An arginine on a helix is the landmark of this site, a positive charge beside a stretch of largely nonpolar surface. It belongs to our target, the Type I restriction enzyme R protein N-terminal domain-containing protein from Porphyromonas.

Here is the target sequence: MKQGEGSDNTTGRGTIFDPLRQKYVALTPEERVRQVFVKFLMERMEYPMGLMANEYAIKVGRLEKRCDTVVFDRHLTPLMVIEYKAPHIALTQAVIDQVFRYNSVLRVPYIVITNGTQIGVFRVGYDGAPTEQLPHLPTYPSLLAL

And here is our starting minibinder, 63 residues long: MLKVKGVVKEDEKKKIIYAKPPSKDGKPISAKDYFEFMEKIEEYAEKKGFEVIPLFPQINASR

At each step, a script makes replacements in the best design so far, which we'll call the parent sequence. All structures and binding effects here are computed, and only experiments could confirm them.

## Step 1: Positions 14 and 34

We begin with Lys14→Asn and Tyr34→Phe, and predicted binding is weaker. In the parent, loop residue Lys14 has no lasting contact with the target, while Tyr34, on the first helix, nestles against the target's Arg32, Val33, Pro87 and Gly116. That makes the missing hydroxyl the likelier culprit, but the variant has no reliable bound structure to check.

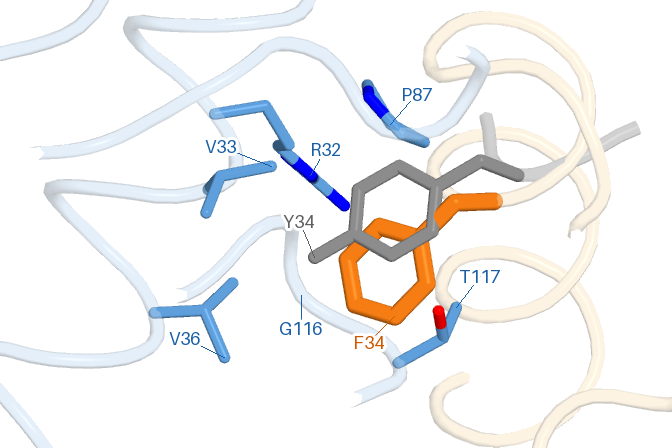
Tyr34→Phe overlaid on the parent's pose, with the old side chain gray, the new one orange, and target residues including Arg32, Val33 and Pro87 blue. Here and below, any dashes link polar atoms that lie close in one sampled model; only those that persist from model to model count as bonds in the text.

## Step 2: Positions 31 and 42

Next come Ala31→Glu and Glu42→Ile, a pair predicted to weaken binding. Both sit on the binder's first helix, where Ala31 touches target Pro29 and Glu42 forms a salt bridge with our landmark, Arg32. Glutamate may crowd the small space at 31, and isoleucine cannot pair with a charge. These are inferences, since the variant's placement is uncertain.

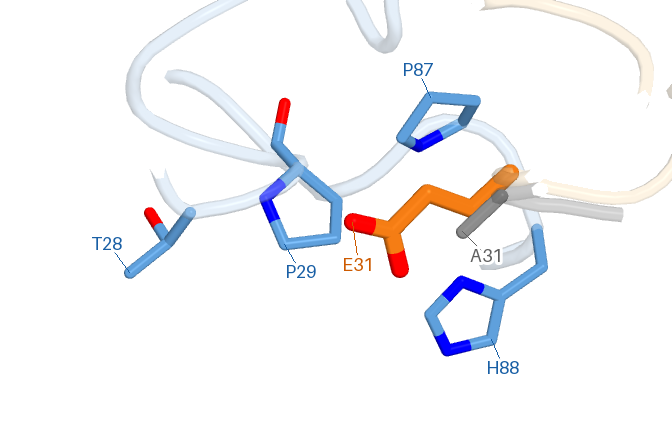
Ala31→Glu, superimposed on the parent's pose near target Pro29, Pro87 and His88.

## Step 3: Positions 42 and 59

With Glu42→Tyr and Ile59→Gln, the design is expected to be a weaker binder. The parent's Ile59 reaches from a loop to target Leu91, Ile96, Gln118, Ile119 and Gly120, while its backbone bonds to Ile119 and Gln133. A polar amide probably suits that greasy patch poorly, and tyrosine removes a charge facing target Arg32. No dependable pose emerges, and either change could be responsible.

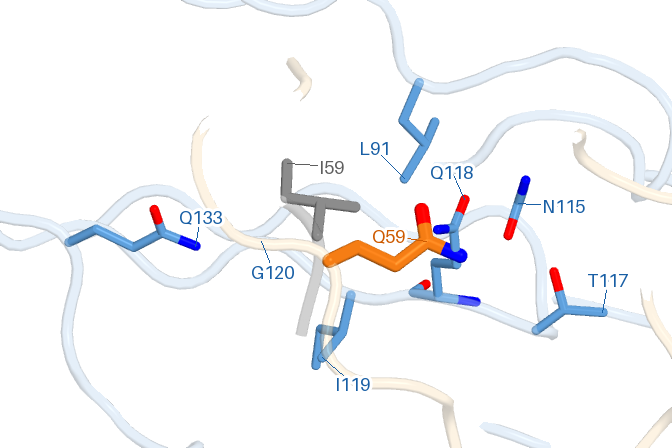
Ile59→Gln, laid onto the parent's pose among target Leu91, Gln118 and Ile119.

## Step 4: Positions 31 and 53

Ala31→Ser with Ile53→Val is predicted to strengthen binding. Serine stays against target Pro29 and adds a hydrogen bond to His88. Valine, on the binder's third strand, preserves the packing against target Phe40 and Arg44. Elsewhere, binder Gln58 loses its bond to the backbone of target Pro135. A small side chain that can also hydrogen-bond plausibly explains the gain, though serine is not tested alone. Both replacements enter the parent sequence.

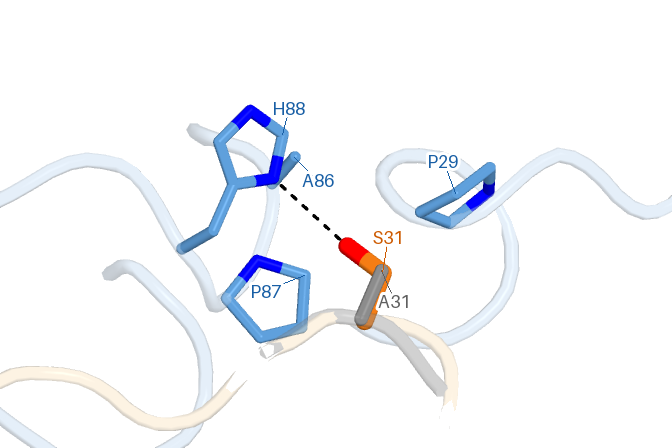
Ala31→Ser beside target Pro29, Ala86, Pro87 and His88.

## Step 5: Positions 42, 51 and 62

Now take Glu42→Pro, Glu51→Trp and Ser62→Ala: predicted binding is much weaker. In the parent, Glu42 pairs with target Arg32, Glu51 on the third strand pairs with target Arg44, and the backbone of loop residue Ser62 bonds to target Gln93. The variant cannot be placed reliably. Proline may disrupt the helix as well as remove a charge, and tryptophan may be too bulky.

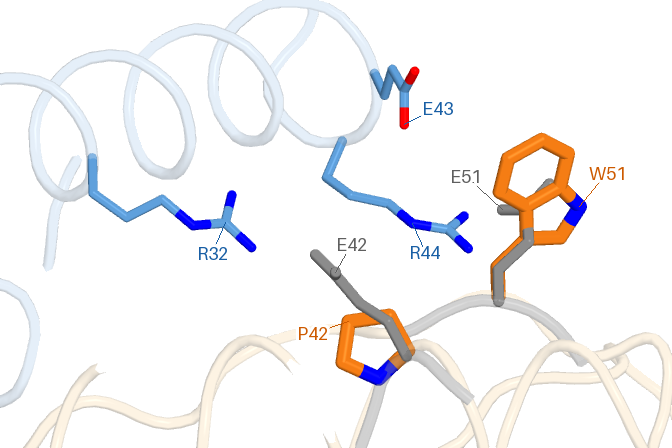
Glu51→Trp and Glu42→Pro, overlaid on the parent's pose with target Arg32, Glu43 and Arg44.

## Step 6: Positions 34, 51 and 61

Tyr34→Phe, Glu51→Lys and Ala61→Ser are together predicted to weaken binding sharply. We remove the hydroxyl from the closely packed Tyr34, reverse the charge facing target Arg44, and make a loop residue polar where it rests on target Phe122 and bonds through its backbone to Gln133. Phenylalanine at 34 again accompanies a loss, but with several changes and no trustworthy pose, we cannot assign the blame.

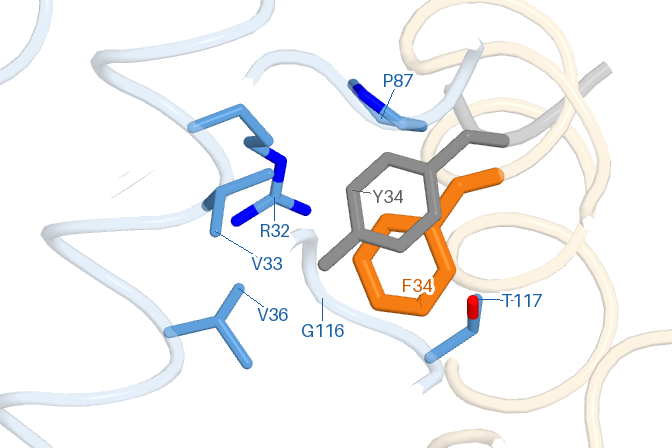
Tyr34→Phe on the parent's pose, surrounded by target Arg32, Val33, Pro87 and Thr117.

## Step 7: Positions 42 and 56

The variant carrying Glu42→Asp and Phe56→Trp is expected to be a weaker binder. Loop residue Phe56 lies against target Phe37, Phe40, Gly116 and Ile119. Tryptophan keeps those neighbors, adds Thr117 and Gln118, and bonds to the Gly116 backbone. But the shorter Asp42 hardly reaches target Arg32, and binder Ile29, Phe35 and Ala61 lose interactions with target His88, Leu27 and Gln133, respectively. Perhaps position 42 needs length as well as charge, or the larger ring displaces the binder.

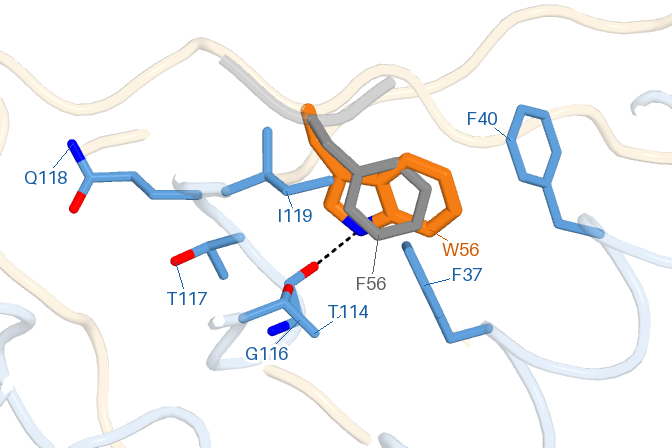
Phe56→Trp against target Phe37, Phe40, Gly116 and Ile119.

## Step 8: Positions 51 and 63

After Glu51→Trp and Arg63→Asn, predicted binding is far weaker. The parent has its salt bridge to target Arg44, and its terminal Arg63 touches target Thr131; the variant's contacts are uncertain. Tryptophan at 51 has now featured in two large losses, which suggests trouble with bulk there without isolating it.

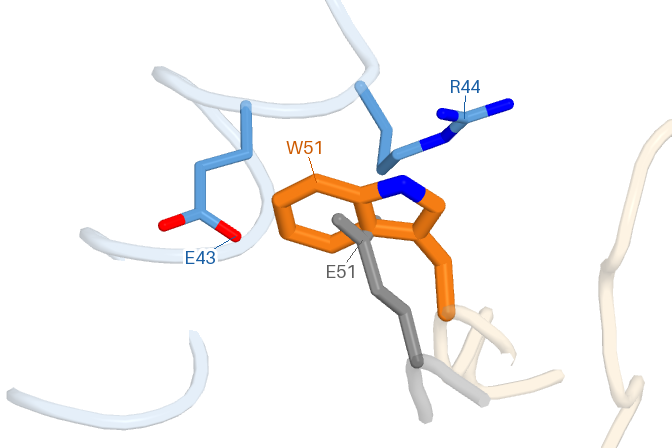
Glu51→Trp next to target Glu43 and Arg44.

## Step 9: Positions 29, 58 and 59

The loop replacements Ile29→Met, Gln58→Phe and Ile59→Thr are predicted to weaken binding. Met29 keeps a backbone bond to target His88, adds one to Pro87 and touches Thr117. Phe58 gives up glutamine's hydrogen bonds and lies against target Pro135 and His136. Thr59 retains only the backbone bond to target Ile119.

The wider interface shifts too: binder Tyr18, Ser23 and Gly26 gain contacts, while Glu51, Val53 and Pro57 lose some. The lost nonpolar packing at 59 may outweigh the gains.

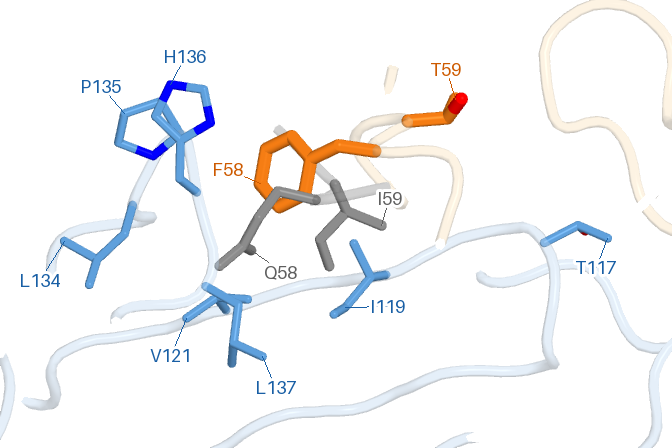
Gln58→Phe and Ile59→Thr near target Ile119, Pro135 and His136, with the old binder laid onto the new pose.

## Step 10: Positions 53, 59 and 61

Combine Val53→Met, Ile59→Leu and Ala61→Arg, and we expect a much weaker binder. All three parent residues rest against the target: Val53 at Phe40 and Arg44, Ile59 around Leu91 and Ile96, and Ala61 at Phe122. Longer or differently branched side chains may fit these places badly, although there is no convincing bound structure to show it.

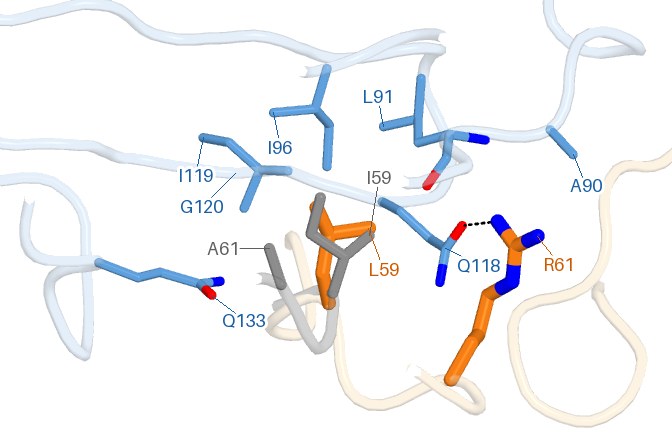
Ile59→Leu and Ala61→Arg with target Leu91, Ile96, Ile119 and Gln133.

## Step 11: Positions 51 and 57

With Glu51→Lys and Pro57→Glu, predicted binding is stronger. Position 51 switches its salt bridge from target Arg44 to neighboring Glu43, so this surface can accommodate either charge, and lysine alone is unlikely to explain step 6. In the binder's loop, Glu57 keeps the backbone bond to target Ile119 and adds one to Thr117, plausibly because it has the backbone NH that proline lacks.

Binder Arg63 also pairs with target Asp97, while binder Gln58 trades its earlier contacts for a bond to the backbone of target Pro135. We carry both replacements forward.

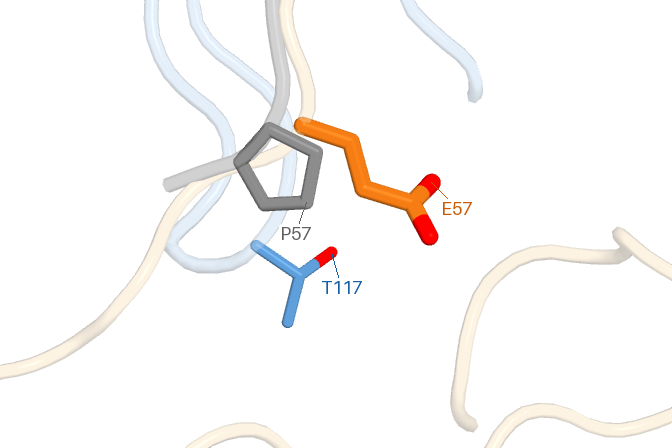
Pro57→Glu alongside target Thr117.

## Step 12: Positions 32 and 58

Lys32→Glu and Gln58→Phe leave predicted binding essentially unchanged. The binder's helix position 32, previously without a steady partner, forms a salt bridge with target Arg13, which binder Phe35 now touches too. Phe58 exchanges a hydrogen bond for packing against target Ile119, Pro135 and His136. The contacts do not explain why these additions bring no benefit. The parent sequence stays as it is.

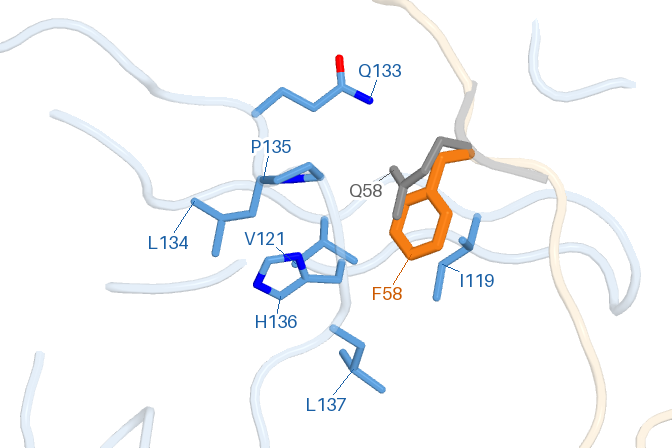
Gln58→Phe near target Ile119, Pro135 and His136.

## Step 13: Positions 56 and 59

Here Phe56→Leu and Ile59→Arg are predicted to weaken binding. The smaller Leu56 loses touch with target Phe40 and Gln118. Arg59 bonds to target Gln93 and still holds the Ile119 backbone, but of isoleucine's packing partners only Ile96 remains. Binder residues 61 to 63 also lose contacts. A new polar bond seems a poor exchange for filling a nonpolar patch.

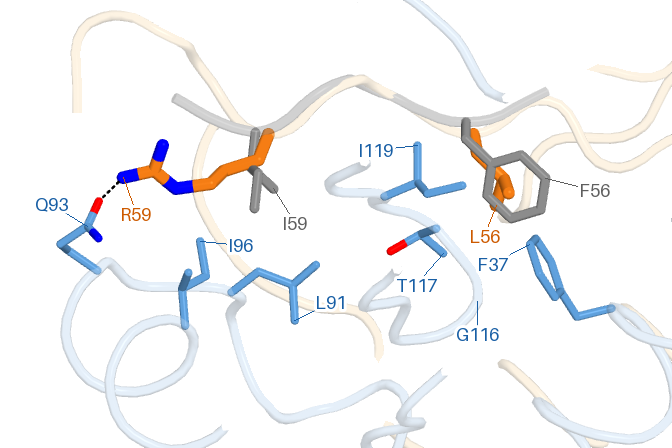
Ile59→Arg and Phe56→Leu among target Phe37, Gln93, Ile96 and Ile119.

## Step 14: Positions 20, 39 and 51

The design with Lys20→Gln, Glu39→Asp and Lys51→Thr is expected to be a stronger binder. Position 20, on the second strand, has no stable target contact before or after. On the helix, Glu39 only grazes target Arg32, whereas Asp39 forms a salt bridge with it. Thr51 gives up the bridge to target Glu43 and scarcely meets the surface. Meanwhile, binder Ala61 gains target Ile96, and binder Phe56 loses target Phe40.

The added pairing with Arg32 is an appealing explanation, but the credit belongs to the set, and all three join the parent sequence.

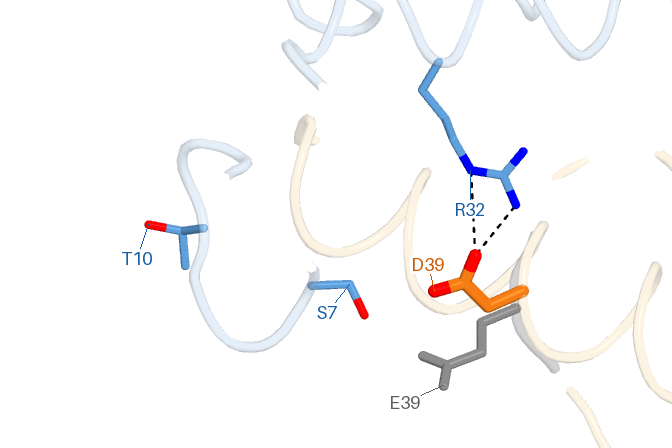
Glu39→Asp with target Ser7, Thr10 and Arg32.

## Step 15: Positions 58 and 59

For Gln58→Leu with Ile59→Lys, predicted binding is weaker. Leu58 rests against target Pro135 instead of bonding to its backbone. Lys59 keeps its backbone bonds and touches target Leu91 and Gln118, but no longer packs against Ile96, Ile119, Gly120 or Phe122. This suggests that backbone pairing at 59 needs a well-fitting side chain to go with it.

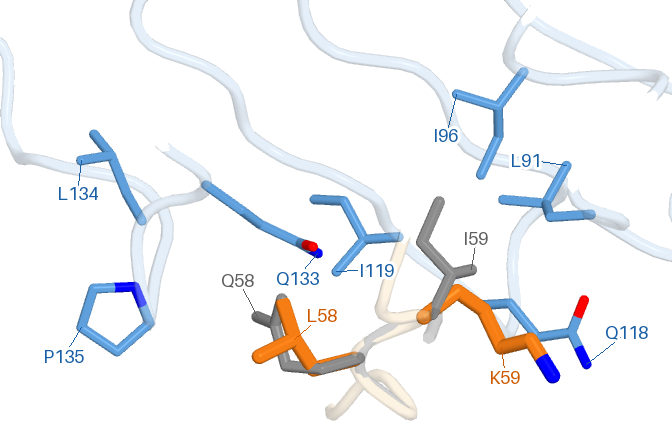
Ile59→Lys and Gln58→Leu beside target Leu91, Ile96, Ile119 and Pro135.

## Step 16: Positions 38, 39 and 51

Met38→Gln, Asp39→Leu and Thr51→Tyr are predicted to weaken binding greatly. Helix position 38 still touches target Val36, though now with a polar side chain. Leu39 cannot form the salt bridge to target Arg32, and Tyr51, like threonine, only brushes target Glu43 and Arg44. Binder Ala61 also slips off target Ile96. The lost charge pair and poorer nonpolar match may both contribute, but the contacts only partly explain so large a drop.

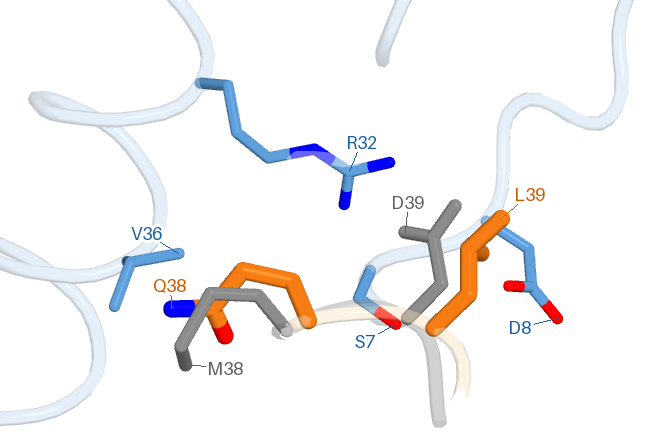
Asp39→Leu and Met38→Gln near target Arg32 and Val36.

## What this target wants

The best design comes from step 14, and its predicted binding is much stronger than that of the starting design. It carries Lys20→Gln, Ala31→Ser, Glu39→Asp, Glu51→Thr, Ile53→Val and Pro57→Glu.

Here is its sequence: MLKVKGVVKEDEKKKIIYAQPPSKDGKPISSKDYFEFMDKIEEYAEKKGFTVVPLFEQINASR

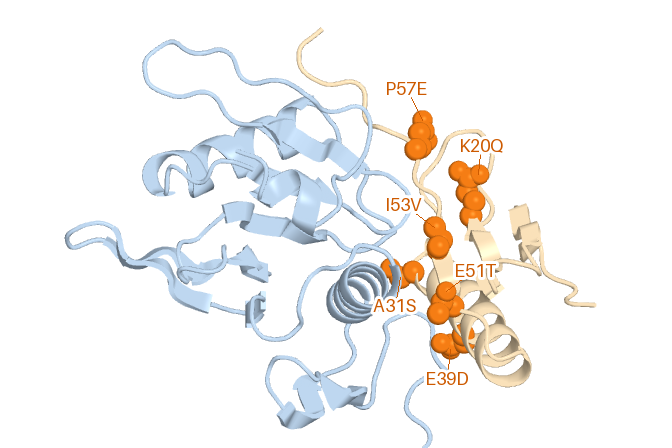
The whole final complex, with the target pale blue, the binder pale orange, and side chains that differ from the start as orange spheres.

Because replacements always come in groups here, each positional lesson is an inference. On the binder's helix, the predictions favor Asp39 and Glu42 as acidic partners for target Arg32, and a small hydrogen-bonding serine at 31 facing target His88. Between them, binder Tyr34, Phe35 and Met38 supply aromatic and nonpolar packing.

Along the third strand and the following loop, they favor compact Val53 and Pro54 against target Phe40, phenylalanine at 56, a backbone at 57 free to pair with target Thr117 and Ile119, and a small alanine at 61. Most consistently, they favor isoleucine at 59, in the patch around target Leu91, Ile96 and Ile119.

The predictions argue against replacing the binder's Ile59 or Glu42, removing the hydroxyl from its Tyr34, or putting a large aromatic at its otherwise adaptable position 51. Overall, they favor adding polar bonds around the interface while keeping its central nonpolar packing in place.